# Substitutions in an antibody Fv against a DUF2116 family Zn-ribbon domain-containing protein

Target, a DUF2116 family Zn-ribbon domain-containing protein: MSTEERTCLECDTPLRGRMDQKFCSDQCRNSYHNRMNSDANKLMRNINNALRKNRRILAELNPDGKARVRRDVLARKGFNFNYYTNIYQTKSGTTYYFCYDQGYIISDEKYFTLVKKEEYID

Starting Fv, with heavy (HC) and light (LC) chains each numbered sequentially: VH: EVQLVESGPALVKPTQTLTLTCSFSGFSLSTSLYQDSWIRQPPGKALEWLALILDNQGKIYITYSSSLKTRLTISKDTSKSQVVLTMTNMDPVDTATYYCARAVLFDDDDDGALALWGRGTLVTVSS VL: QPVLTQPPSASGTPGQRVTISCSGSSSKIAIPDLSWYQQVPGTAPKLLIYGGTKRPSGVPDRFSGSKSATSASLAISGLQSEDEADYYCAADSTVDDEAYVFGGGTKLTVL

The predicted pose of the binder on its target:
């Protein structure tokens, strides 16, 4: 173990207790975790909002489960091309991108093919 | 508050090229996306959409009215907060009030509707 | 090619309900993105309805929109003299190269 002075993660007050002690008080421990949880929750909310918006846009443009849509239509609706939840690559090299249950294939530089995730998980 | 002002010549001769500038000023709520359009309206007639330009995550998307696309060029100068429309080979039938308009894309209200409009500028094409 | 058809005129008396229709010439109408604009003579258009049915802040609730697969309507209840204006529907095309199509406009007269 280090001979370095251990300090509270929240207030930097020197610690004198057990070596696994990270906070000088319950108040500091609660403040630290509340602050970290708030920042992490904001990041996750921002990403989830972008993914929900992407999903909504795909669903609106693809009510019937398969549609061919211009890339610029997605862009005009505010689609965020940087965010998806997962991808699936076929043996033939086709990449499917999914925002939850709504997906797309980049067909060419101008068009996307929109698809719905169905009971294929089985 | 965001304001839009169109500027350009009031009179253009047939065959000349029209250049219109839309200048944006003010502050808006934090949003990452703006979609800017040009629309015209001949006297006593309907609105006609001409072109739009959008910057979505660093990529520029441009769409022109299909009937006018060979005559139109739209560009954006972010350093000057301006959008410019150029229309070539003007004809008296192109006499109209020209508007710029902006769609502001919010999370749940982002359907591309033109929420902000300039006051318009009348362009007359005659010899 | 895509065409949004509106009646060229409509009229009503103060207090009445007036409906202005907007219909497409084909199945290419992008109804989810349909919007309505009011234009008082000599002024720029103003957004009244977006997404077919939603009102932006500052638009009175006597303005309402409805939609179906190929058509939409703007309703003005409790008609007032200040509602005398031109009204335009517009839609974003999802399959053509064009981004917007405006209807021909409806001139509303308040008698």

Every structure and binding outcome here was predicted by computer rather than measured.

## HC K59P + HC Y61F

With these substitutions, binding would probably be compromised, so the starting design remained the baseline. In CDR-H2, HC K59 had sat near the like charge of target R71, while HC Y61 had hydrogen-bonded to R71 and rested against target R71, D72 and A75. The mutant could not be placed reliably. Losing the hydroxyl or constraining the loop with proline may have outweighed any relief from repulsion.

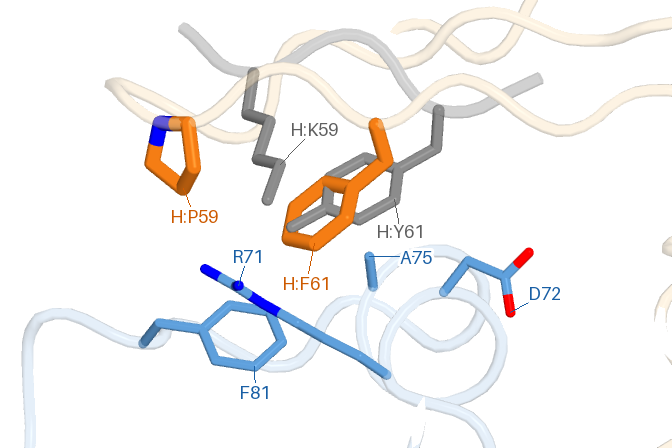
HC K59P + HC Y61F beside target R71, D72, A75 and F81, with old side chains gray, new ones orange and target residues blue. These views use one predicted model apiece and draw its polar contacts as dashes; the text goes by what most predictions agree on, which may be fewer bonds.

## HC N56Y + HC D109G

The computed verdict was a large gain, and this mutant became the baseline. HC N56 in CDR-H2 had touched target A75 and hydrogen-bonded to the backbone of A75 and F79. Tyrosine spread across target A75, G78, F79 and F81, bonding to the backbone of G78 and F79. Its ring plausibly suited this loop by covering nonpolar surface while still offering a hydrogen-bonding group.

In CDR-H3, HC D109 had lacked a steady partner, whereas glycine made a backbone hydrogen bond to target K53. HC Q35 also gained a hydrogen bond to target R76, and HC Q57 bonded to target N80 and F81. Either substitution could have contributed.

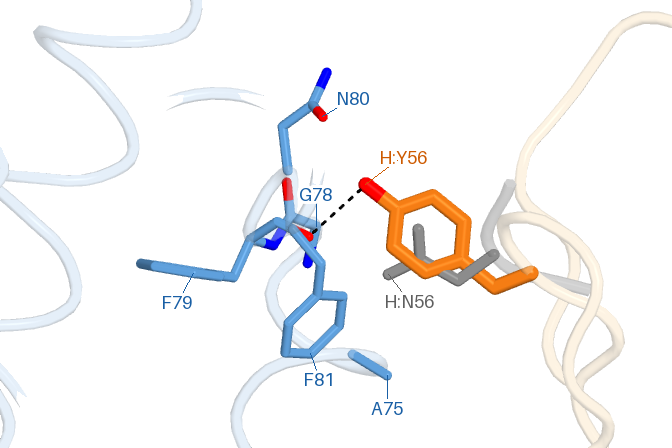
HC N56Y beside target A75, G78, F79, N80 and F81.

## HC L54V + LC D97E

In silico, this pair raised affinity, and both were carried forward. Shortening HC L54 in CDR-H2 kept its contact with target R76 but gave up A75. In CDR-L3, LC D97E exchanged a salt bridge with target K110 for a glancing contact with target R70. Those losses hardly explained an improvement, though a new backbone hydrogen bond from LC A99 to target R76 may have helped.

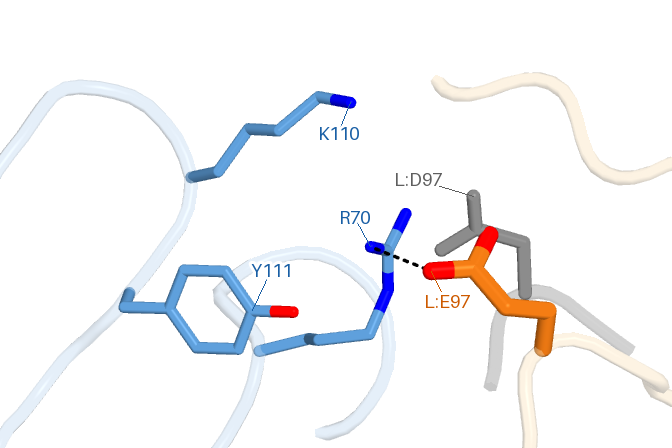
LC D97E beside target R70, K110 and Y111.

## HC D110Y

In a word, the prediction was worse, and the baseline stood. Although close to the negative charge of target E60, HC D110 in CDR-H3 had formed a salt bridge with target R56 and leaned on I57. Tyrosine found no lasting contact, suggesting that the small acid was worth its local repulsion.

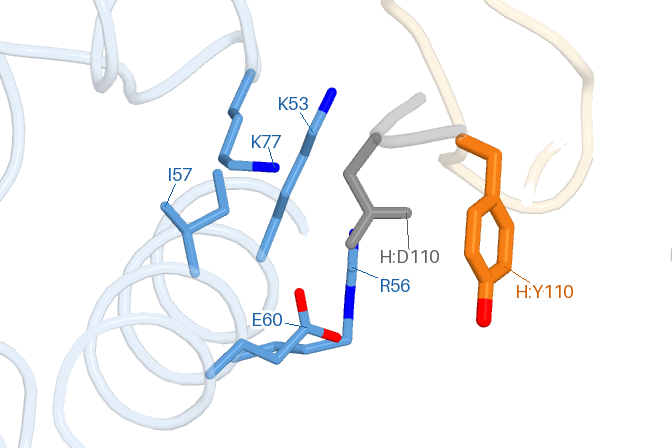
HC D110Y beside target K53, R56, I57, E60 and K77.

## HC L33M + LC P32Y

Consider this pair, which worsened modelled binding and was dropped. HC L33 in CDR-H1 had grazed target A75, R76 and G78, and methionine lost those contacts. LC position 32 in CDR-L1 had no stable partner before or after. Target R76 also lost its packing with HC V54 and its hydrogen bond with LC A99, so the damage may have been indirect.

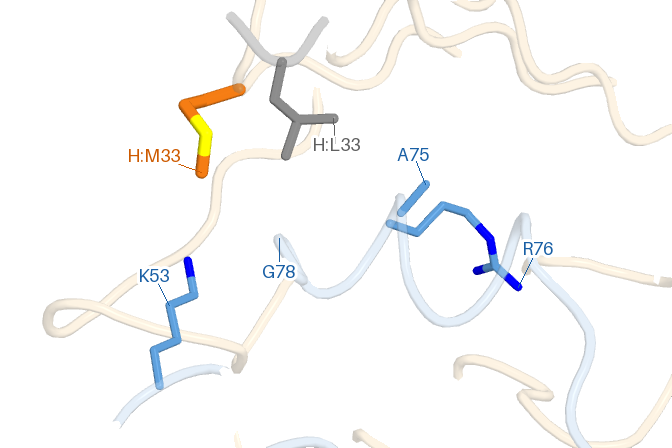
HC L33M beside target K53, A75, R76 and G78.

## LC P32A + LC D33E

With this pair in place, the Fv was predicted to bind about as before, and the baseline was kept. LC D33 in CDR-L1 had paired with target K77 while lying near the like-charged target E60. Neither the longer glutamate nor the neighbouring alanine engaged the target steadily. Target R76 gained a hydrogen bond from HC Q35 and lost that from LC A99, perhaps an even trade.

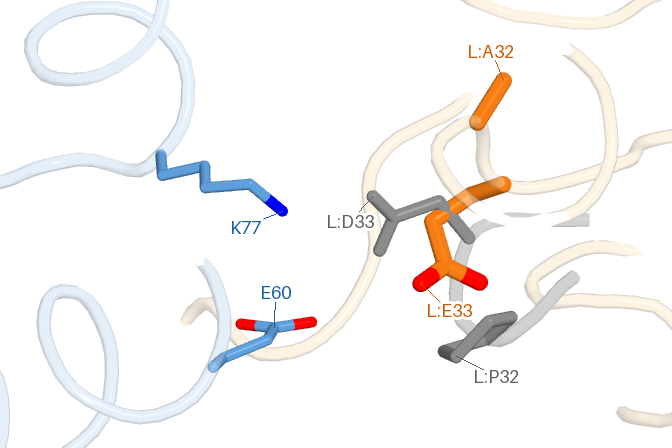
LC P32A + LC D33E beside target E60 and K77.

## HC Y56A + LC D33E

If these were made, binding would probably be severely compromised, and neither was kept. No dependable complex emerged. Alanine removed the ring covering target A75, G78, F79 and F81, while glutamate altered the partner of target K77. Since LC D33E had been tolerated in the previous pair, losing the tyrosine was the likelier cause.

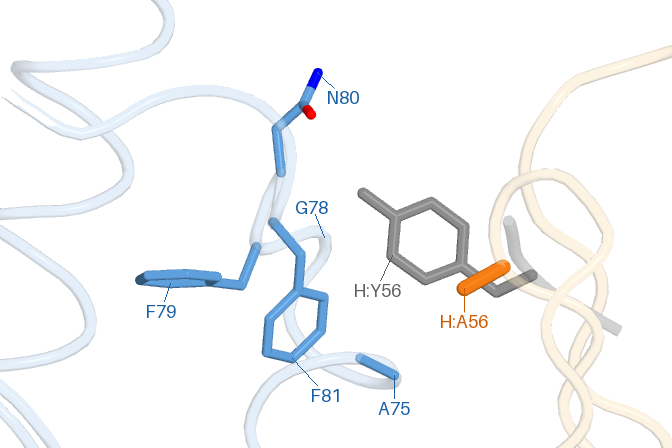
HC Y56A beside target A75, G78, F79, N80 and F81.

## HC L33G + HC Y56W

The predicted verdict was a large loss, leaving the baseline unchanged. The binding geometry was too uncertain to read new contacts. Tryptophan is aromatic, but bulkier than tyrosine and without its hydroxyl, so it may have fitted target G78 and F79 poorly. Glycine also removed the leucine that had brushed target A75, R76 and G78, so the blame could not be assigned.

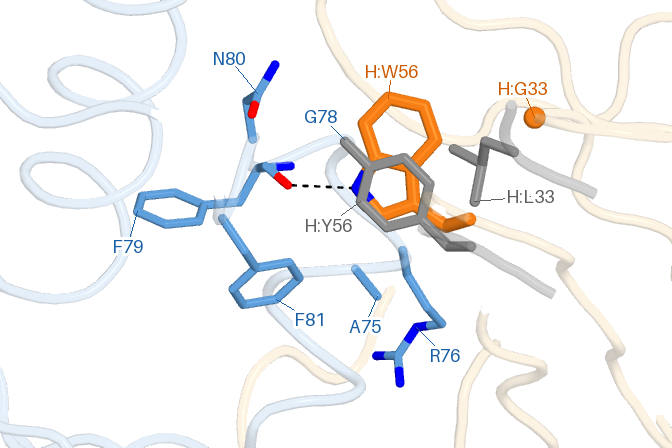
HC L33G + HC Y56W beside target A75, R76 and G78 through F81.

## HC Y56L + LC T94S

In silico, these substitutions sharply lowered affinity and were discarded. The mutant had no trustworthy placement. Leucine offered nonpolar bulk but no side-chain hydrogen bonding to the target backbone. In CDR-L3, serine lacked the methyl group of LC T94, which had nestled against target L61 and V73. Either loss could have mattered.

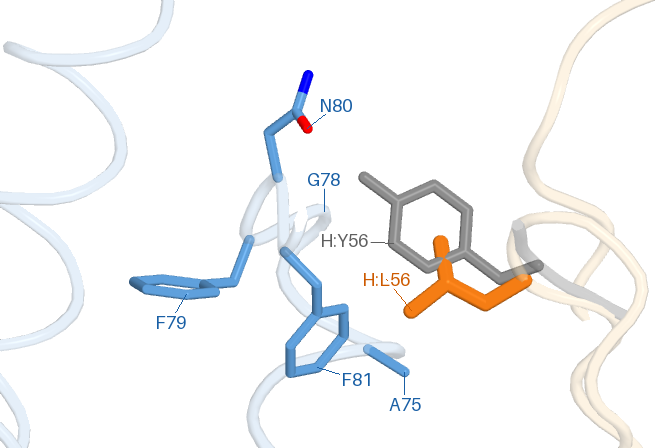
HC Y56L laid onto the earlier design's pose, beside target A75, G78, F79, N80 and F81.

## HC L52A + LC Y100F

I'd sum up this prediction as far worse, so the baseline stayed. HC L52 in CDR-H2 had pressed against target R76, which LC Y100 in CDR-L3 had only just reached. The mutant's contacts could not be established, but trimming the leucine and deleting the hydroxyl may have loosened the enclosure around that arginine.

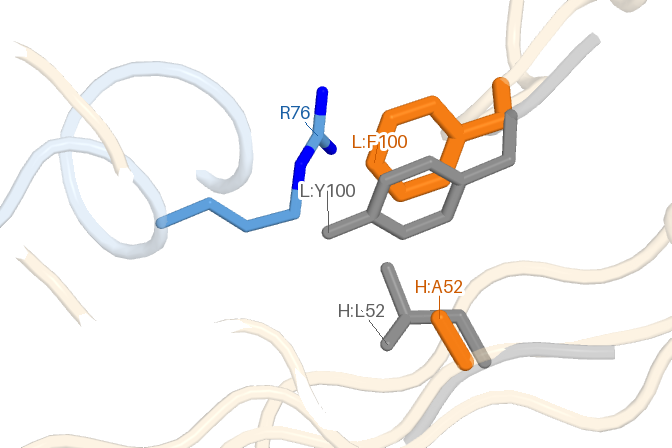
HC L52A + LC Y100F beside target R76.

## HC L33F + LC Y100S

Take this pair, which greatly weakened predicted binding and was also dropped. Both original residues had lightly touched target R76, and the mutant gave no convincing complex. Such faint contacts did not explain so large an effect, although crowding by phenylalanine or a gap left by serine might have reshaped the binder's loops.

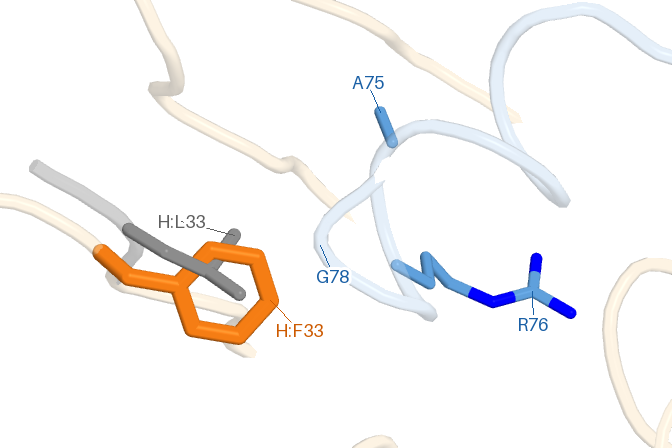
HC L33F beside target A75, R76 and G78.

## HC D108K + LC T94F

Once these were introduced, the Fv was expected to bind much as before, and neither was retained. HC D108 in CDR-H3 had skimmed target K53 and R56, while lysine made a backbone hydrogen bond to R56. LC T94F shifted its packing from target L61 and V73 to V73 and K77. HC Q35 also gained a hydrogen bond to target R76, yet the new contacts brought no clear benefit.

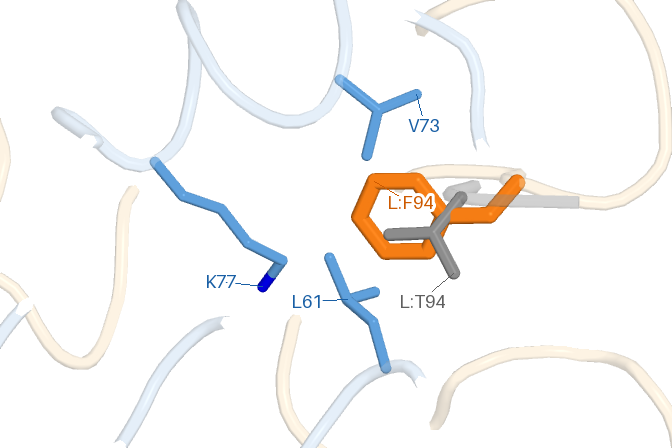
LC T94F beside target L61, V73 and K77.

## HC G112Y + LC E97D

With these substitutions, binding would probably be improved, and the mutant became the baseline. HC G112 in CDR-H3 had made no persistent contact, whereas tyrosine lay against target R76 and K77, whose long side chains can suit an aromatic face. Restoring LC D97 recovered the salt bridge with target K110.

Target R70 also gained a salt bridge with LC D92 and a backbone hydrogen bond with LC T94, while HC Q35 added a bond to target R76. The contributions of the two substitutions could not be separated.

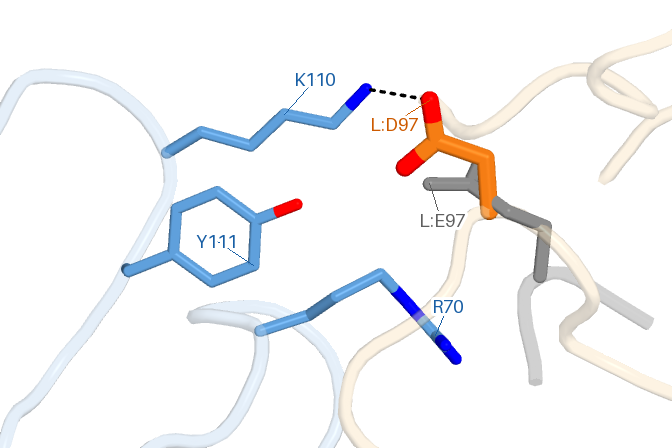
LC E97D beside target R70, K110 and Y111.

## LC D33N

The modelled verdict was a gain, and the substitution was kept. Asparagine gave up the salt bridge with target K77 and made no stable contact of its own, while LC S93 lost a backbone hydrogen bond to target R70. Removing negative charge near target E60 plausibly outweighed those losses. That would also fit LC D33E, which kept the charge and appeared in no improved mutant.

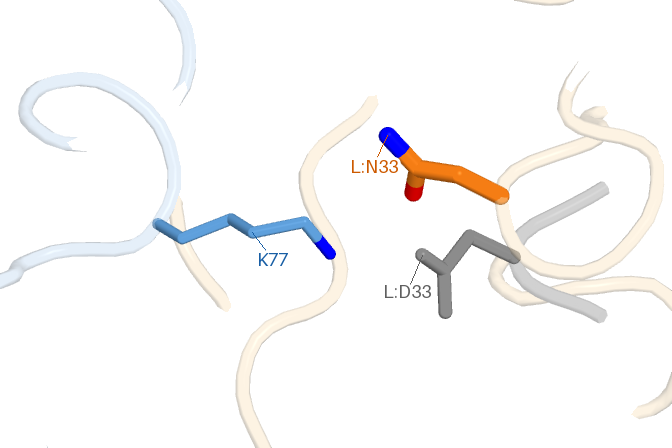
LC D33N beside target K77.

## The final design and what the target wants

The best design carried HC L54V + HC N56Y + HC D109G + HC G112Y + LC D33N. It had a confidently modelled interface and was predicted to bind far better than the start.

Final sequence: VH: EVQLVESGPALVKPTQTLTLTCSFSGFSLSTSLYQDSWIRQPPGKALEWLALIVDYQGKIYITYSSSLKTRLTISKDTSKSQVVLTMTNMDPVDTATYYCARAVLFDDGDDYALALWGRGTLVTVSS VL: QPVLTQPPSASGTPGQRVTISCSGSSSKIAIPNLSWYQQVPGTAPKLLIYGGTKRPSGVPDRFSGSKSATSASLAISGLQSEDEADYYCAADSTVDDEAYVFGGGTKLTVL

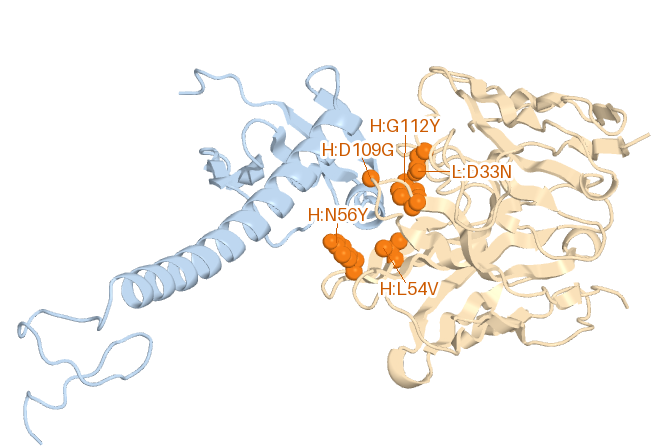
The whole final complex, with the target pale blue, the binder pale orange and side chains that differ from the start as orange spheres.

The predictions favored tyrosine at HC 56, combining packing with hydrogen bonds to the target's G78 to F81 loop. They also favored surrounding target R76 with nonpolar HC L52 and V54, aromatic HC Y112 and LC Y100, polar HC Q35 and acidic LC D92. Aspartates at HC 110 and LC 97 suited nearby basic target residues, while LC 33, near target E60, did better as a neutral amide.

The predictions argued against tyrosine at HC 110. Every mutant replacing HC Y56, HC L33, HC L52 or LC Y100 also fared worse, as did HC K59P + HC Y61F, although those warnings all came from paired substitutions.